# Side-chain replacements in a minibinder against a Burkholderiales GNAT superfamily N-acetyltransferase

Target acetyltransferase sequence: MQALHITPLGQRLDLLPLLQSWFEAEWPGHYGPDGRGDAAADLRAYAREGALPLGLVALRDGHPCGFAAIKTEPFASHPTLGPWAGAAVVPAALRRQGIGRALLLGLEAQARSLRLPRLFCATATSASLLERCGWQRIDSNASMAIFVKVIGPAS

Starting minibinder sequence: MARRVEFDVRRNPETGEWDVYVYDGDEEVLVTLEDLERLRAQGLSNLEAALEYLRRRNPELYERAVRAMREDPEAFYKGPDVARFD

Predicted complex (target, then binder):
């Protein structure tokens, strides 16, 4: 029996309220009362299957333990690149247990299934993980790096 | 409460093009893709171009943005756009 399972959000709509609370806690400046984001709306958009944007939930022993999405919104400093791996939340107590890696590999598999040629990621904290997963750094500054993974057409 | 500097990208309803915004809480500064492309032709990266545009148009906001980026690099970007997998 696998302890860690990655599933599309669209198959677990019962988790939307929990994930909304994670989003609001993780990004209070964006999703909080004075922010410009709408976590419920974004999560509903991620709940589609077979189309972008889409989200994946990580489950350990049936309990939600992480989330990540392929996002279609342009990244502000690189507006012509996309789509983007992001909206990544792993509760702090559960980090460094392979959940983030499993989510990332799941997003790559979804990108391949959707026949996306490339997937991008902007990160301040996960550069070593991306490199270990075969992503290539294509830009950086003192605080942030941009990565690409060539996916290619699904076979 | 610490002010957050955030980028956002929105479709301009009049032109159909993508515009780049920089916020420091309630304040907005419009940076168009055309202006970014012009600055990029001068050899700047996208971030350098956005900052240079801001420096010329709103130097007070520029100084706050640079300070905020030094203190919290993710403050410059919309939070969900910057991935934290581990």
């Amino acid at each position: 029996m696998q302890a860690l399972h990655i599933t599309p959000l669209g198959q677990r709509l019962d988790l939307l309220p929990l994930l909304q609370s994670w989003f609001e806690a993780e990004w209070p400046g964006h999703y909080g009362p004075d922010g410009r984001g709408d976590a419920a709306a974004d999560l509903r958009a991620y709940a589609r299957e077979g189309a972008l944007p889409l989200g994946l939930v990580a489950l350990r022993d049936g309990h939600p333990c992480g989330f990540a999405a392929i996002k279609t919104e342009p990244f502000a400093s690189h507006p012509t690149l996309g789509p983007w791996a992001g909206a990544a939340v792993v509760p702090a107590a559960l980090r460094r247990q392979g959940i983030g890696r499993a989510l990332l590999l799941g997003l790559e598999a979804q990108a391949r299934s959707l026949r996306l040629p490339r997937l991008f990621c902007a990160t301040a904290t996960s550069a070593s993980l991306l490199e270990r997963c075969g992503w290539q750094r294509i830009d950086s500054n003192a605080s942030m790096a941009i990565f690409v993974k060539v996916i290619g057409p699904a076979s | 409460m610490a002010r957050r500097v955030e980028f956002d990208v929105r479709r301009n309803p009049e032109t159909g093009e993508w515009d780049v915004y920089v916020y420091d809480g309630d304040e907005e500064v419009l940076v168009t893709l055309e202006d970014l492309e012009r600055l990029r032709a001068q050899g700047l990266s996208n971030l350098e171009a956005a900052l240079e545009y801001l420096r010329r148009r709103n130097p007070e906001l520029y100084e706050r943005a640079v300070r905020a980026m030094r203190e919290d690099p993710e403050a410059f970007y919309k939070g969900p756009d910057v991935a934290r997998f581990d």

The site combined target loops with neighbouring helices and strands. The binder's C-terminal loop lay across it, forming backbone hydrogen bonds to target W27, A87 and A122 and setting binder F85 among target A88, G100, L104 and L107. The binder's strands and helices met the target's P74 to P79 stretch, along with H30, R36 and M144.

All structures and binding outcomes here were predicted by computation, and none came from an experiment. Each mutant was built on the current lead, initially the starting design, and compared with it.

## V20->I/L47->P

With V20->I/L47->P, predicted binding was unchanged. Binder V20, in the second strand, had only grazed target A76, while L47, in the second helix, had rested against target N141. Neither new residue kept a steady contact, suggesting that these interactions contributed little. The starting design remained the lead.

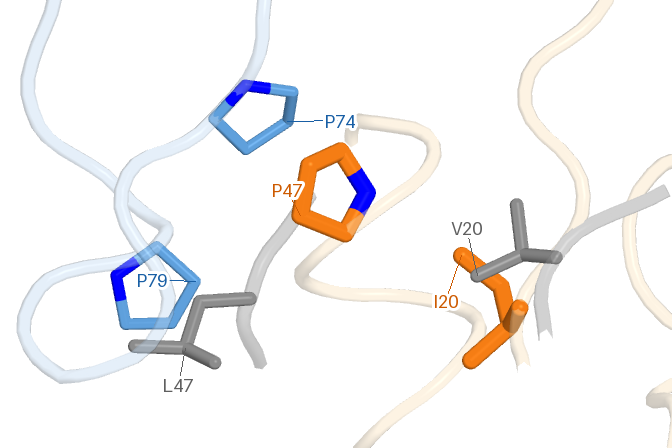
V20->I/L47->P near target P74 and P79, with the old binder laid onto the new pose, old side chains in gray, new ones in orange and target residues in blue. The close-ups each come from a single predicted structure, whose polar contacts are dashed; only those that persist from model to model count as bonds in the text.

## F7->K/L47->G

F7->K/L47->G also left predicted binding unchanged, and was not kept. In the first strand, lysine preserved the phenylalanine's contact with target A76 and reached target S77, plausibly through its aliphatic stem. Glycine gave up the contact with target N141. Binder E6 traded a hydrogen bond to target H30 for a salt bridge with target R36, so gains and losses may have cancelled.

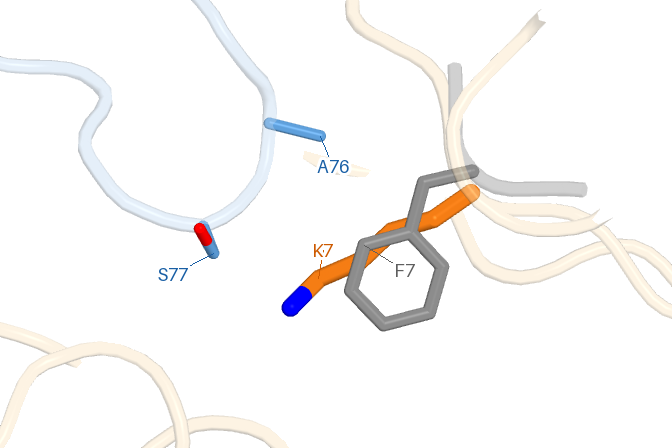
F7->K beside target A76 and S77.

## R84->A

Predicted binding held level with R84->A. In the C-terminal loop, the arginine had leaned on target T125 while sitting near the like charge of target R95. Alanine removed that pairing but only brushed target A88, T125 and S126. Relief of repulsion may have offset the lost packing, and the lead kept its arginine.

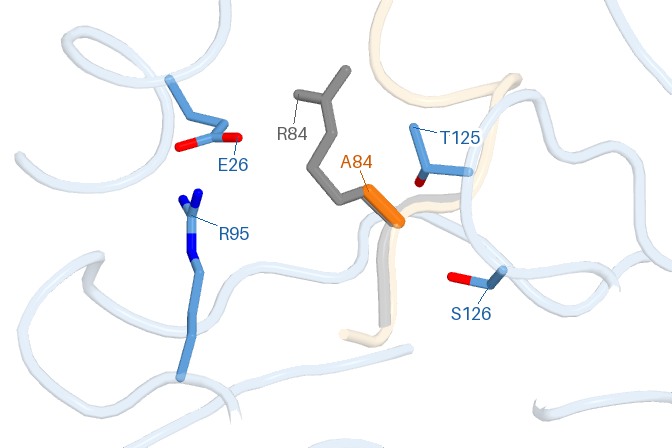
R84->A with target E26, R95, T125 and S126.

## Y77->D

Y77->D made no appreciable difference to predicted binding and was set aside. The tyrosine, in the fourth helix, had lain against target F75 and M144, whereas aspartate merely skimmed target H30. A charged group is a poor match for that hydrophobic pair, but a new salt bridge between binder D8 and target R36 may have compensated.

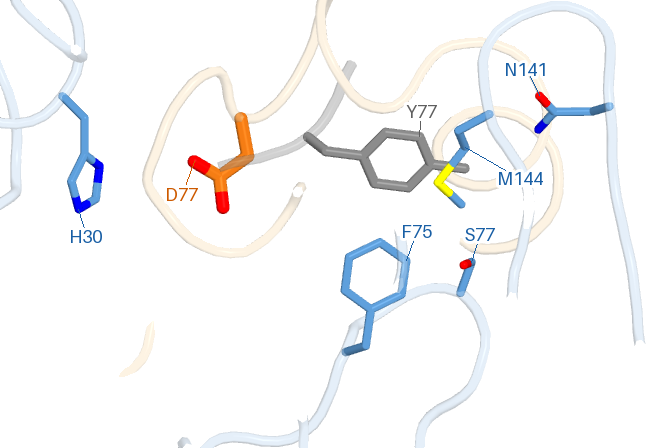
Y77->D with target H30, F75, S77, N141 and M144.

## D8->G/Y77->F

D8->G/Y77->F greatly improved predicted binding. Phenylalanine retained the tyrosine's packing against target F75 and M144, without a hydroxyl to accommodate. In the first strand, D8 had lacked a steady contact, and glycine made only a glancing one with target A76. Binder W18 gained contact with target E73, and binder E28 formed a salt bridge with target R36.

A less polar ring or a more flexible strand could have helped, but neither replacement was tested alone. Both were carried forward in the new lead.

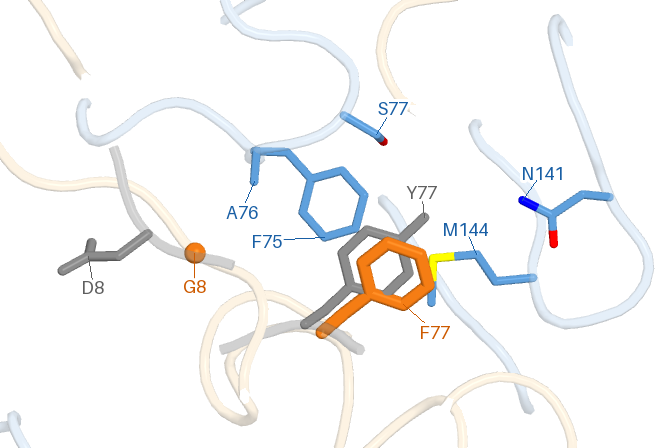
D8->G/Y77->F with target F75, A76, S77, N141 and M144.

## P80->V/F85->H

Predicted binding was sharply reduced by P80->V/F85->H, and the complex could not be placed with confidence. Both positions lay in the C-terminal loop. P80 had nestled against target W27, H30 and Y31, with a backbone hydrogen bond to target A87. F85 had occupied the pocket lined by target A88, G100, L104, L107 and L129.

Valine lacks proline's backbone constraint, and histidine is polar for such a leucine-rich pocket. Either could have caused the loss, and both were discarded.

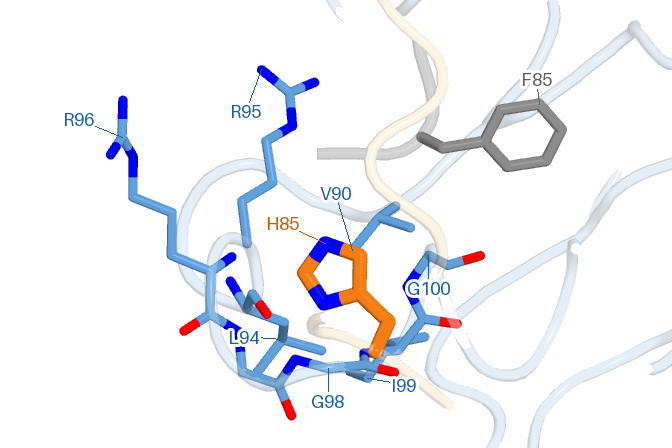
F85->H, laid onto the earlier design's pose, with target V90 and L94 through G100.

## F77->S

F77->S reduced predicted binding and was dropped. Serine still touched target F75 but no longer reached target M144, and binder F7 lost contact with target S77. Lost hydrophobic coverage was a likely cause in this lead, although aspartate had been tolerated in place of the starting tyrosine, with other contacts shifting around it.

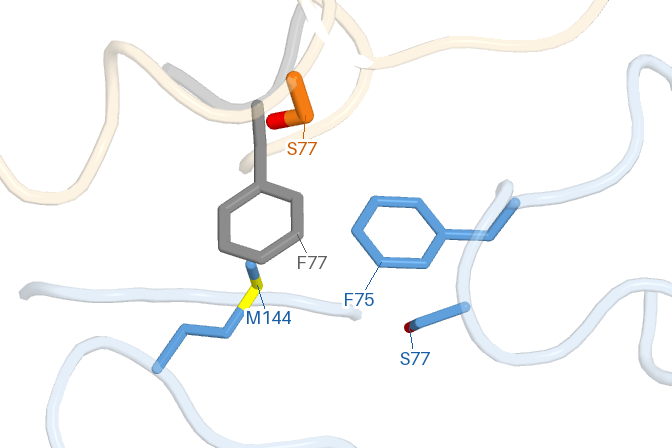
F77->S with target F75, S77 and M144.

## L47->S

With L47->S, predicted binding was reduced, so leucine stayed. In the current lead it packed against target S77, whereas serine only grazed target S77, H78 and N141. Binder N46 also lost contact with target P79. Since mutants carrying proline or glycine here had been neutral in the starting design, any need for leucine probably depended on the surrounding interface.

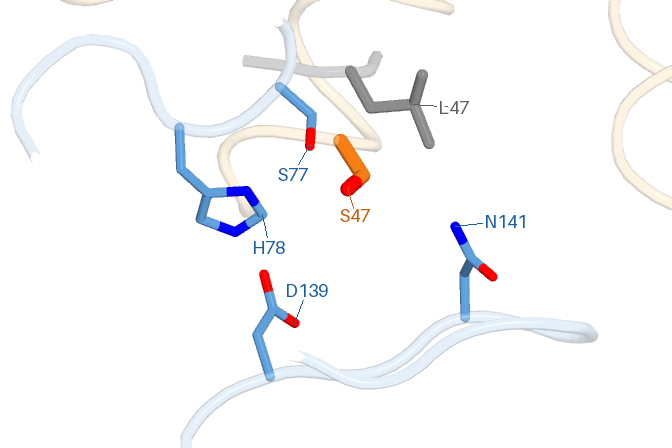
L47->S with target S77, H78, D139 and N141.

## R84->D

Predicted binding was reduced by R84->D, which was not retained. Aspartate removed the like-charge pairing with target R95, stayed against target T125 and hydrogen-bonded along target T123 to T125. Elsewhere, binder F7, P73 and K78 lost contact with target S77, S143 and H30, respectively. The new bonds may not have repaid those losses and the cost of desolvating a carboxylate, a cost the neutral alanine mutant had avoided.

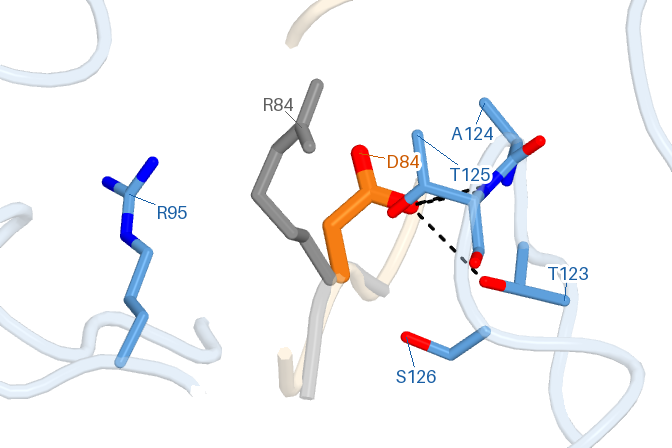
R84->D with target R95 and T123 through S126.

## F7->H

F7->H reduced predicted binding, and the lead stood. Phenylalanine had covered target A76 and S77, but histidine found no steady partner, and binder F77 lost its contact with target F75. The shorter, polar ring seemed less able to lie along this loop than either phenylalanine or the long stem of lysine.

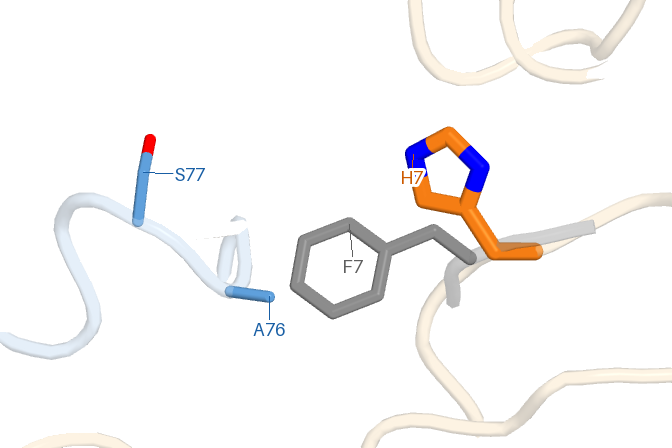
F7->H beside target A76 and S77.

## L33->A

L33->A improved predicted binding and entered the lead. This first-helix position had touched target P79 in the starting design, but by this stage neither leucine nor alanine made a steady contact with the target. The contacts did not explain the gain.

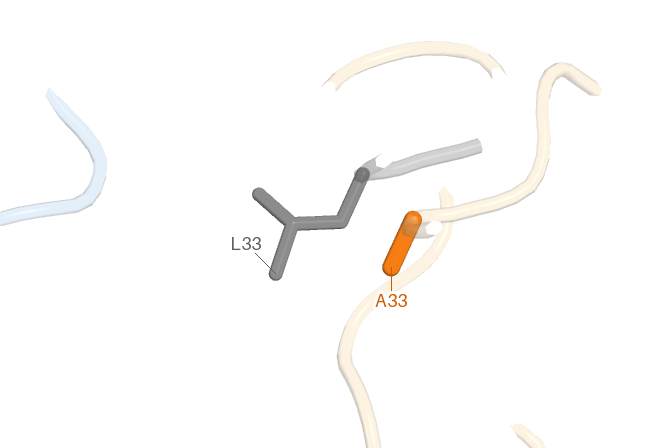
L33->A, with no target residue close enough to be drawn.

## Y21->R

Predicted binding was greatly reduced with Y21->R, and tyrosine was kept. From the second strand it had lightly touched target H30 and R36, while arginine made no lasting contact. Binder E28 lost its salt bridge with target R36, although binder E6 formed one as it left target H30. An added positive charge near target R36, or disturbed packing within the binder, might account for a loss so much larger than the tyrosine's light contacts suggested.

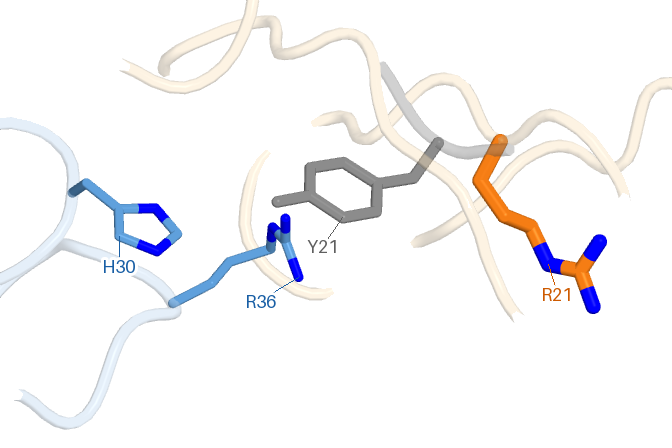
Y21->R with target H30 and R36.

## N46->Y

N46->Y improved predicted binding and was carried forward. In the second helix, asparagine had touched target S77 and P79. Tyrosine kept only the P79 contact, while binder R4 gained one with target G29. Aromatic rings often stack well on proline, which may have made this a better match than the small amide.

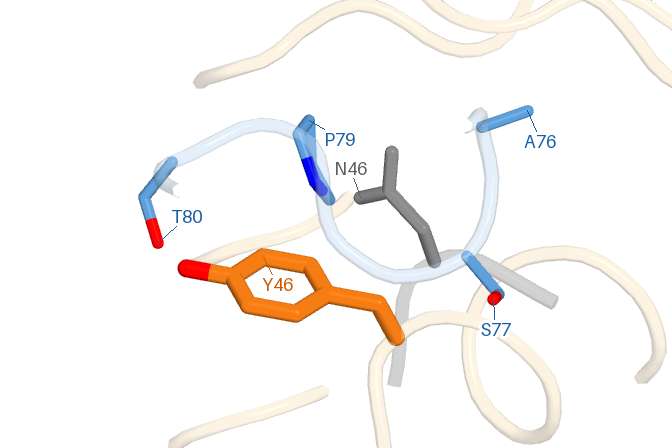
N46->Y with target A76, S77, P79 and T80.

## Y23->L/F77->M

Y23->L/F77->M greatly reduced predicted binding and yielded no reliable model of the complex. Binder Y23, in the second strand, had lain against target R36, and F77 against target F75 and M144. Both replacements were hydrophobic, but each removed a flat ring that could stack on an arginine or another aromatic. Their effects could not be separated, and neither was kept.

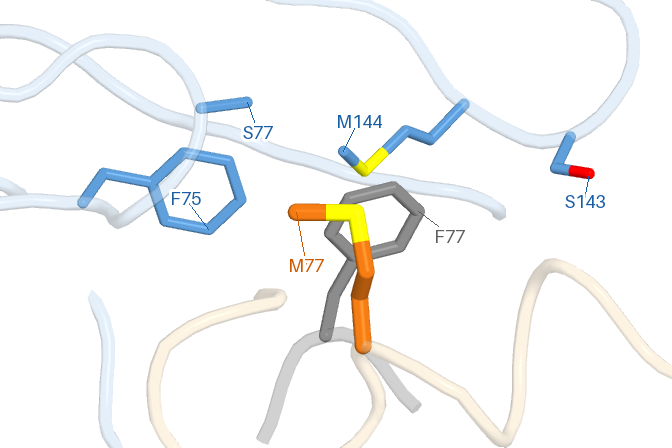
F77->M with target F75, S77, S143 and M144.

## D81->V

Predicted binding was reduced when D81->V was introduced. The aspartate, in the C-terminal loop, had formed a salt bridge with target K71 and touched target F75, despite the nearby negative charge of target E73. Valine packed against K71 and F75 but could not pair charges, and binder F85 lost contact with target L129. The salt bridge appeared to outweigh the repulsion, and the lead kept aspartate.

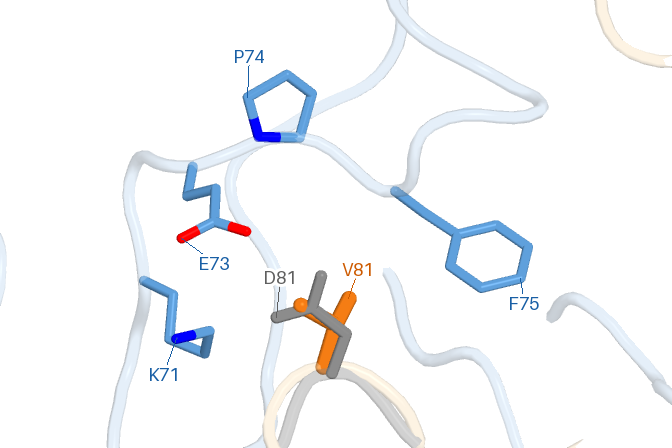
D81->V with target K71, E73, P74 and F75.

## F7->M

F7->M improved predicted binding and was adopted. Methionine held the contact with target A76 but gave up the one with target S77, while binder R4 gained contact with target H30. A flexible, nonpolar chain may have fitted this surface more easily than a rigid ring, consistent with the tolerance of the lysine mutant and the loss with histidine.

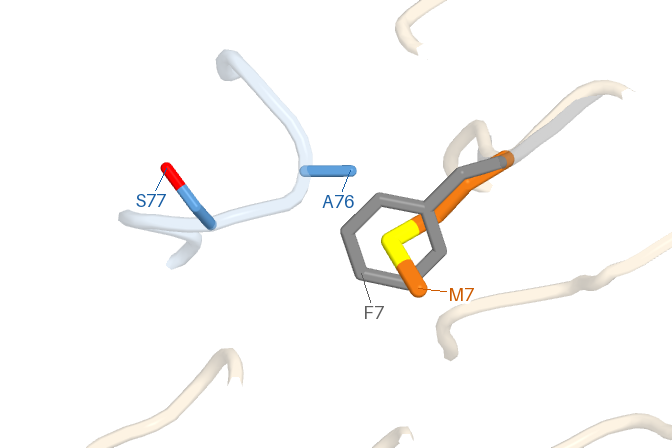
F7->M beside target A76 and S77.

## The resulting design

The best design overall carried F7->M/D8->G/L33->A/N46->Y/Y77->F. Its predicted binding was greatly improved over the start, and its interface was modelled with confidence.

Final minibinder sequence: MARRVEMGVRRNPETGEWDVYVYDGDEEVLVTAEDLERLRAQGLSYLEAALEYLRRRNPELYERAVRAMREDPEAFFKGPDVARFD

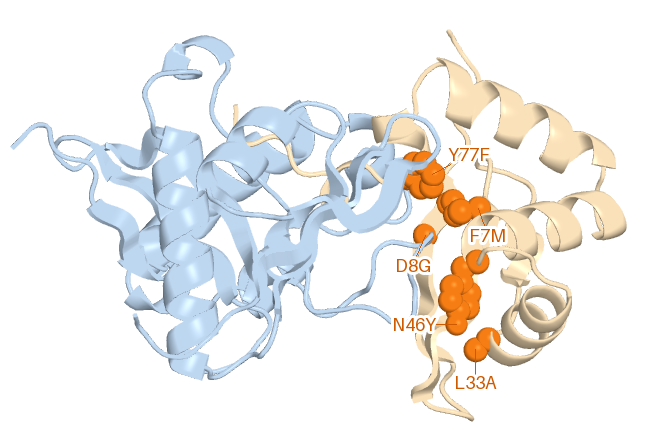
The whole final complex, with the target in pale blue, the binder in pale orange and side chains that differ from the start as orange spheres.

## What the predictions favored at this site

The predictions favored keeping the binder's C-terminal loop, with its backbone hydrogen bonds, P80 against target W27, H30 and Y31, and F85 in the leucine-lined pocket, though these two were only tested together. Position 81 did better with an acid facing target K71 than with valine. Position 84 tolerated alanine, but aspartate was unfavorable despite its extra hydrogen bonds.

Around that loop, the models favored nonpolar or aromatic side chains on the binder: methionine at 7 against target A76, tyrosine at 46 on target P79, and phenylalanine at 77 against target F75 and M144. Binder Y21, Y23 and E28 surrounded target R36 with rings and an opposite charge. Glycine at 8 and alanine at 33 were retained without a clear interface role.

In the improved backgrounds, the predictions argued against histidine at 7, arginine at 21 and serine at 47 or 77, as well as the paired replacements P80->V/F85->H and Y23->L/F77->M.